The binder covers a surface of the DUF1934 domain-containing protein that is built mostly from β-strands and their adjoining loops, where leucines and tyrosines lie beside glutamates and glutamines. The binder is a nanobody (VHH), numbered sequentially rather than by an antibody scheme.

Target sequence: MVVKAQEVTITLKTIQTQANDVEEYDLETKGELFQKGETLYLRYEEELEGQTVKTTFKIKDEQLLLTRRERALSSSLDLRPGQLTTTRYQTQYGALYLEVNCLKYTFKRVDEKTGQLKATYELSNGQEILGKYKLRLQFKA

Starting nanobody: QVQLQESGGGLVQAGGSLRLSCAASGNISSRSEFGWYRQAPGKEREFVAAIPPYGFTFYADSVKGRFTISRDNAKNTVYLQMNSLKPEDTAVYYCASGGNRYWGQGTQVTVSS

Here is the predicted structure of the unmutated complex.
């Protein structure tokens, strides 16, 4: 059943390559860590352009489901190493369908309150690569 | 807070081209969504083009194939390349961000026949 959430400090680094542009995104924030069954949940909020974005990591040994939700926008990235998945990216202008190619995914847990997650993935429209991402997340109490 | 400033408007003959620029500053990143809208006199502001994150683009049917939206994240600038311009493209063009929370002051585009 649902257990009480544990507050953790989250450190996230994402390197995004899109066409000729490379951008690094860094975040340090407080979040909630809890276990439900065999799935570890990590949740936090961040601001983008004055809007609160709610982000959830659903963490398993061989799968990461990354969900981001703000007001009218939502996305859910399904990262499974060696597998091509599809995600729907909802915008105010319509829905976009992304193919997600997870090249690498590792999750290492030092203890119940400390862990590290790394993922490398590509987004495409089925014909060309739209962006490449390297993600590193650490949490600790 | 986001600040937007358009430039590049002007007078052009039908069939001609213009490139609009939107310089953005403040709390923005490659994760920001940008759009172009236009408003002709006496009409409501209408959607023209948008460039959400991940390199996608959206266009109003009336401009598909003629207009191209792009962005240069290093310069925090969004562009609208307008080709094969028609008199009905005459309008003030606005740049928007933040789900249409932030707007520039607009730049006039006038297409003569």

All structures and binding outcomes here are computed, not measured. Each candidate carries replacements in the nanobody and is compared with the baseline, the best design so far.

## Candidate 1: S30T+F56R

Binder S30 hydrogen-bonds to target E23, while F56 in CDR2 rests on target L96, L98 and L130. Replacing both is predicted to diminish binding, and the starting design stays. No reliable pose emerges, though a charged arginine plausibly suits the leucine patch poorly.

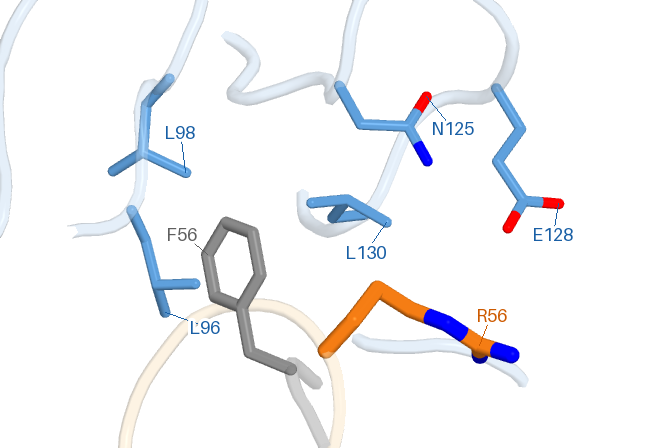
F56R, overlaid on the earlier pose, near target L96, L98 and L130 (old side chain gray, new orange, target blue). These views use one predicted model apiece and draw its polar contacts as dashes; a bond that most other predictions lack is treated as absent in the text.

## Candidate 2: P52V+F56Y

Binder P52 only grazes target L96, and F56 covers the leucine patch. The predicted effect is positive, and this becomes the baseline. V52 meets target T91, Y93 and L96, while Y56 retains L96 and L98. Broader nonpolar contact may outweigh the hydrogen bonds that binder E33 loses.

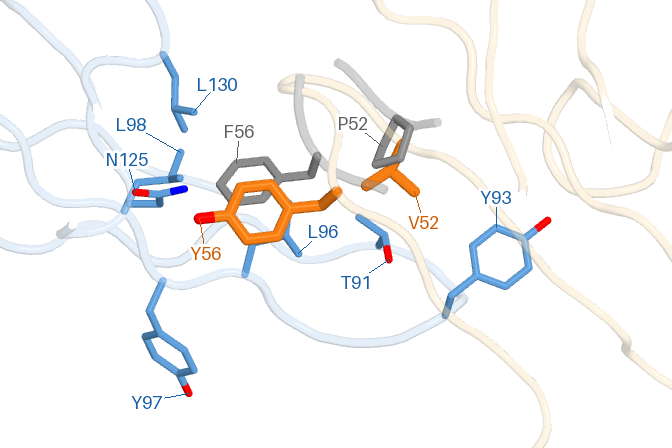
P52V+F56Y near target T91, Y93, L96 and L98.

## Candidate 3: A50L+V52P

Binder A50 lies against target Y93, which V52 also touches along with T91 and L96. This candidate is far less likely to bind, by the model, and is dropped. Without a dependable pose, crowding by leucine cannot be separated from loss of the valine.

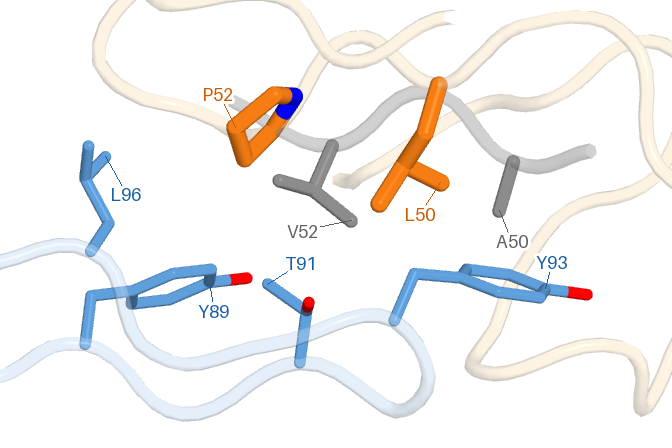
A50L+V52P near target T91, Y93 and L96.

## Candidate 4: S32Q+F34Q

In CDR1, S32 hydrogen-bonds to target E49, and F34 scarcely reaches target Y93. The pair is predicted to be deleterious and is discarded. Q32 contacts target L48 and E49 without that bond, and Q34 brushes E49. The missing bond, or weaker packing within the nanobody, may be responsible.

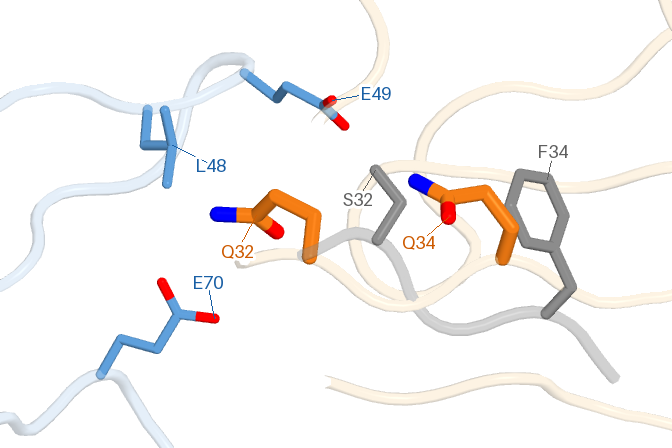
S32Q+F34Q near target L48, E49 and E70.

## Candidate 5: S29N+A50L

Binder S29 has no persistent partner, whereas A50 touches target Y93. Predicted binding falls sharply, so the baseline stands. The pose is uncertain, but a second setback involving A50L suggests that leucine is too bulky here.

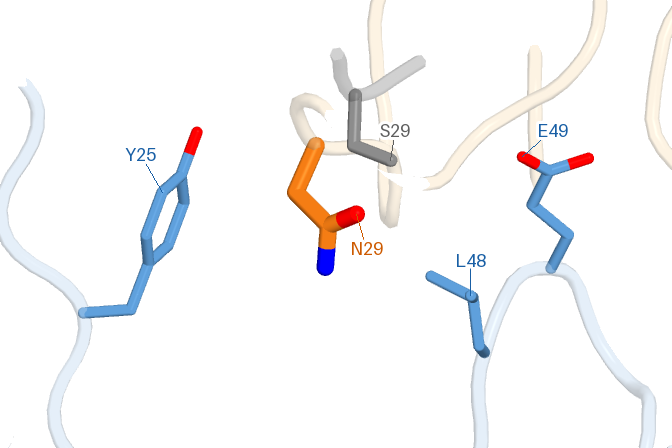
S29N near target Y25, L48 and E49.

## Candidate 6: E33F+Y56W

Binder E33 contacts target T91, and Y56 lies on target L96 and L98. The predicted effect is strongly negative, and neither replacement is kept. The model cannot place this nanobody reliably; either larger side chain might overfill its site.

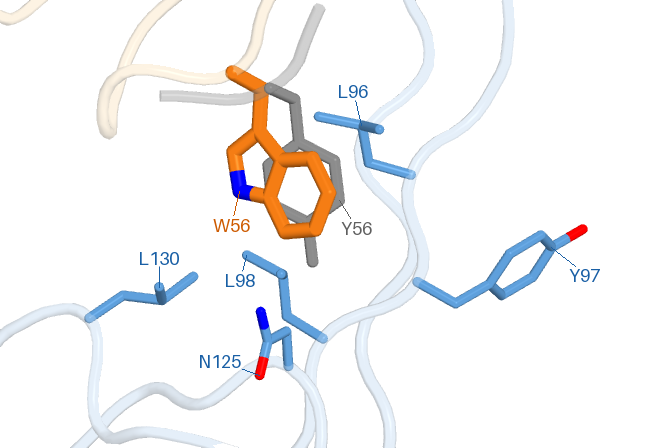
Y56W near target L96, L98 and L130.

## Candidate 7: Y54F

Y54 in CDR2 sits against target L98 and L123. Removing its hydroxyl is predicted to boost binding, giving a new baseline. F54 keeps those partners and adds target Q18, Y89 and L130. This largely hydrophobic site probably prefers a ring with no polar group to bury.

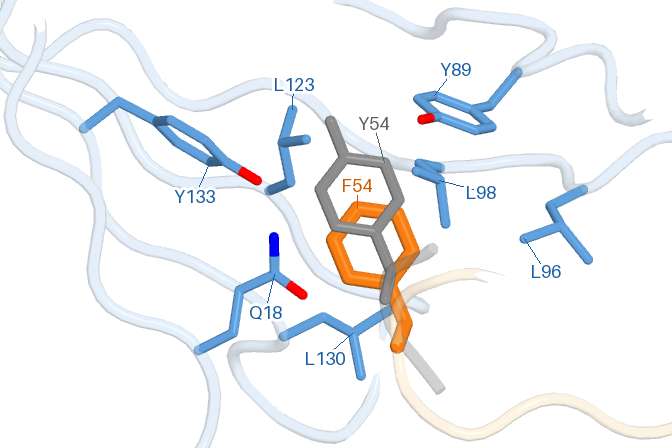
Y54F near target Q18, Y89, L98, L123 and L130.

## Candidate 8: A50G+G98R

Binder A50 touches target Y93, while the backbone of G98 in CDR3 hydrogen-bonds to target E49 and Q51. The pair is predicted to be beneficial and is carried forward. G50 hardly reaches Y93, but R98 lies along target L48 and forms a salt bridge with E70. Charge pairing is a likely reason, although the replacements are not separated here.

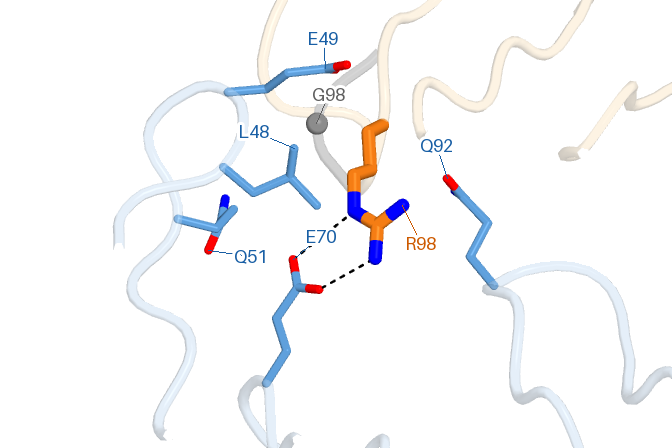
G98R near target L48, E49, Q51 and E70.

## Candidate 9: N27T+E33I

Binder N27 skims target E49; E33 contacts target T91 and hydrogen-bonds to the Q92 backbone. By the model, this candidate is more likely to bind, and it becomes the baseline. T27 makes no lasting contact. I33 nestles against target L73, Q92 and Y93, with its backbone bonding to E49. A branched hydrophobe plausibly fits there better than a carboxylate.

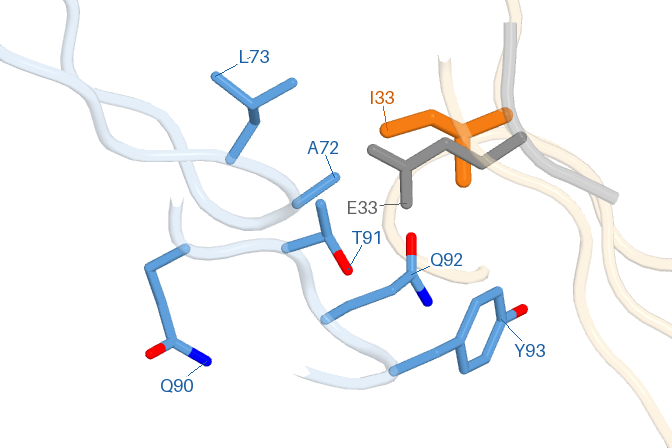
E33I near target L73, Q92 and Y93.

## Candidate 10: T27N+S29T

Binder T27 lacks a stable partner, while S29 now hydrogen-bonds to target Y25. The replacements are predicted to diminish binding greatly and are rejected. Neither new residue holds a contact, and binder S30 loses bonds to target Q16 and E23, suggesting that CDR1 shifts.

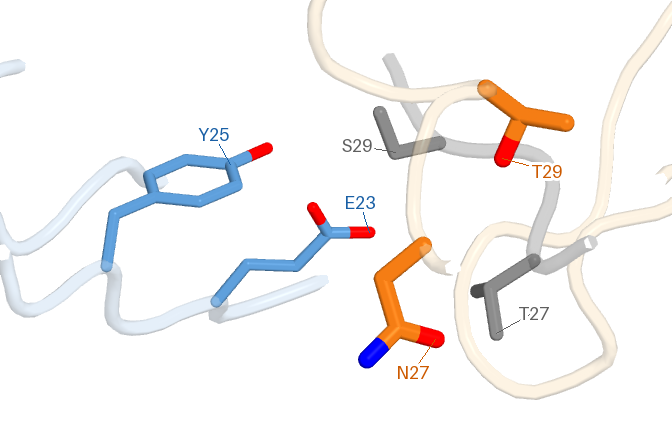
T27N+S29T near target E23 and Y25.

## Candidate 11: S29T+G55D

Binder S29 bonds to target Y25, and G55 in CDR2 has no regular contact. The predicted effect is positive, so both replacements enter the baseline. T29 preserves the bond, and D55 just reaches target Q18. Binder Y37 and F58 gain packing on target Y93 and L96, respectively, so the benefit may be indirect. Threonine's fit at position 29 appears to depend on context.

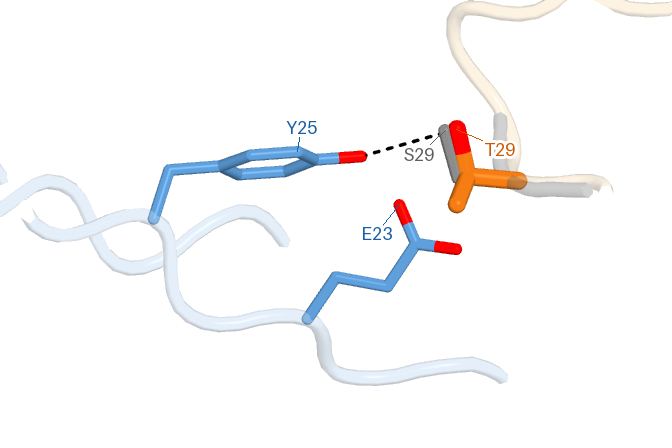
S29T near target E23 and Y25.

## Candidate 12: S30Y+G50Q

Binder S30 hydrogen-bonds to target Q16 and E23, while G50 lies at the edge of target Y93. This pair is predicted to be highly deleterious and is set aside. Y30 trades its side-chain bonds for packing. Q50 bonds to target T91 and presses on Y93, while binder I33 loses Q92 and Y93. Lost polar contacts and crowding may both contribute.

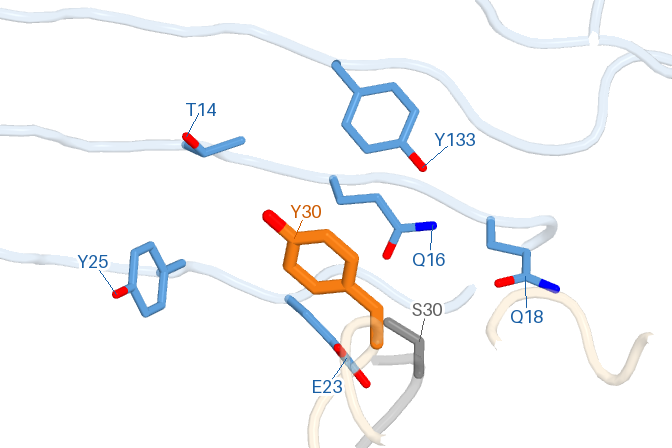
S30Y near target Q16, E23 and Y25.

## Candidate 13: R31Y+S32N

Binder R31 bonds to target Q16 and leans on Y25; S32 bonds to target E49. Binding becomes much less likely, by the model, leaving the baseline unchanged. Y31 touches target Q16 and bonds to Y133, and N32 retains E49. However, binder S30 loses its bonds to target E23, perhaps because the loop is displaced.

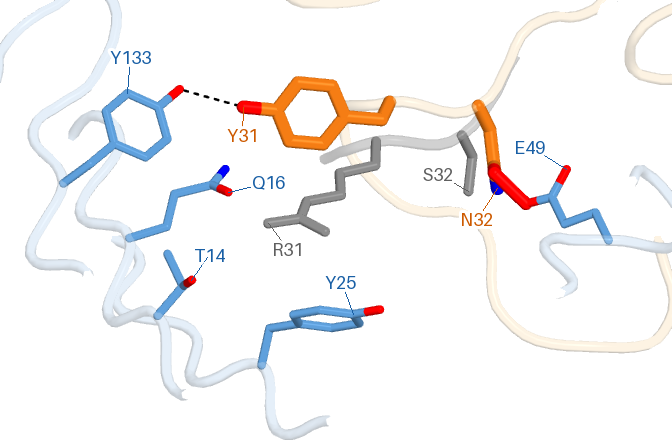
R31Y+S32N near target Q16, Y25, E49 and Y133.

## Candidate 14: I51V

I51 in CDR2 makes only marginal contact with target Y93. Shortening it is predicted to be neutral, and isoleucine stays. V51 is equally peripheral, which probably explains the indifference.

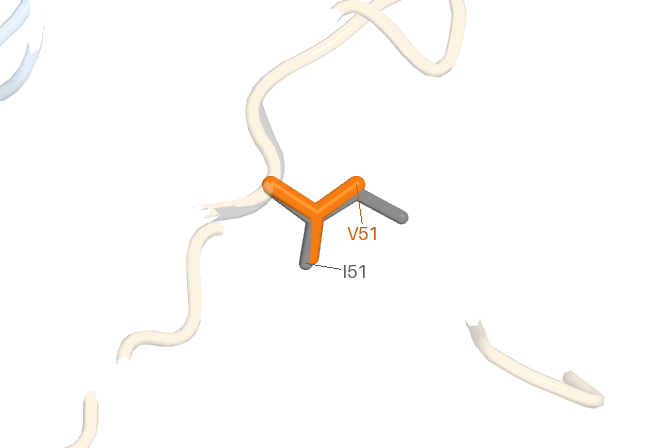
I51V, with no target residue close enough to draw.

## Candidate 15: S32T+R98G

Binder S32 bonds to target E49, while R98 forms salt bridges with target E49 and E70 and contacts L48, Q51 and A72. The predicted effect is negative, and the baseline holds. T32 keeps its bond, but G98 offers only backbone bonds to target Q51 and R71. Losing arginine's charge and reach seems the likelier cause.

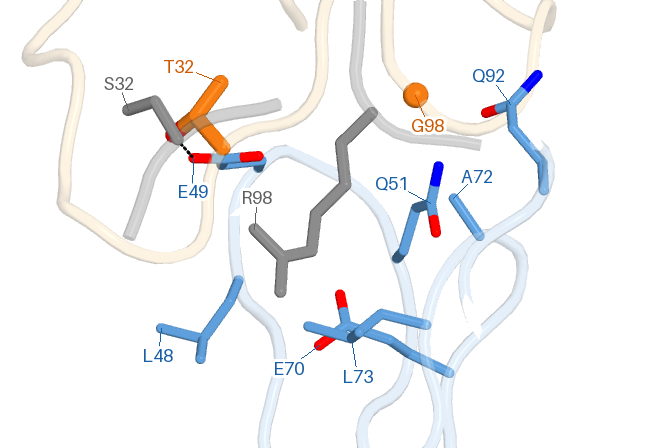
S32T+R98G near target E49, Q51 and E70.

## Candidate 16: G35Y+Y56G

Binder G35 grazes target Y93; Y56 covers target L96 and L130 and hydrogen-bonds to N125. The pair is predicted to diminish binding severely and is not adopted. Y35 reaches Y93, but G56 scarcely meets L96, and binder I33 loses target Q92 and Y93. Uncovered leucines and competition around Y93 are both plausible causes.

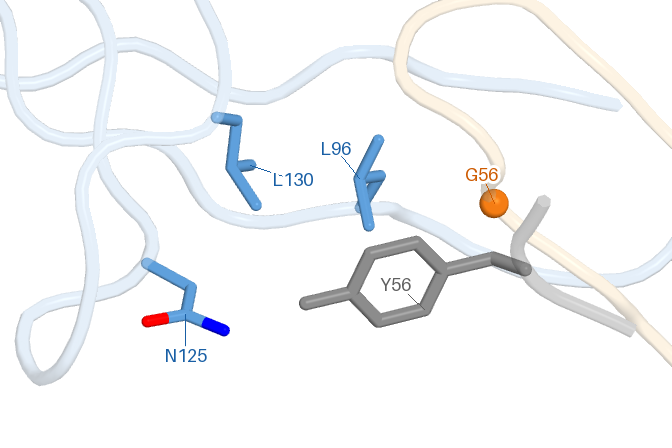
Y56G near target L96, N125 and L130.

## The resulting design

The best design is candidate 11, which is predicted to bind far better than the start. It carries N27T+S29T+E33I+A50G+P52V+Y54F+G55D+F56Y+G98R.

Final sequence: QVQLQESGGGLVQAGGSLRLSCAASGTITSRSIFGWYRQAPGKEREFVAGIVPFDYTFYADSVKGRFTISRDNAKNTVYLQMNSLKPEDTAVYYCASRGNRYWGQGTQVTVSS

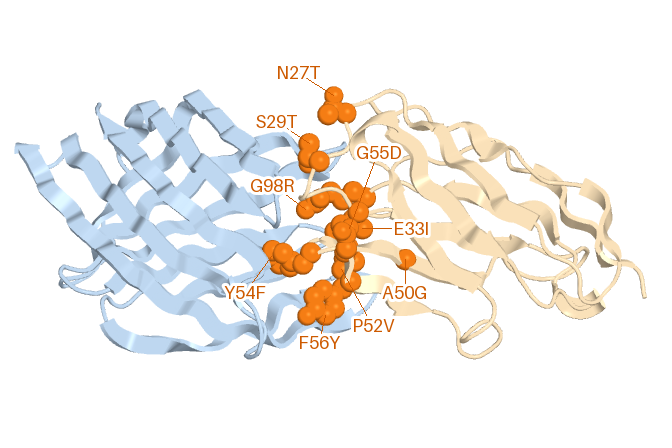
The final complex, with the target pale blue, the binder pale orange and side chains that differ from the start as orange spheres.

The predictions favor a hydrophobic centre. Binder I33, Y37, F47, V52 and F58 surround target Y93, while F54 and Y56 cover target Y89 and nearby leucines. Among the gains, only Y54F is tested alone, so the other preferences are inferences.

Around this centre, they favor polar partners: small hydroxyl side chains at binder positions 29, 30 and 32 for target Y25, Q16, E23 and E49, arginine at 31 for target Q16 and Y25, and arginine at 98 for target E49 and E70. They disfavor combinations that put bulk at binder position 50, place aromatic rings at 30, 31, 33 or 35, remove R98, or exchange the single ring at 56 for arginine, glycine or tryptophan.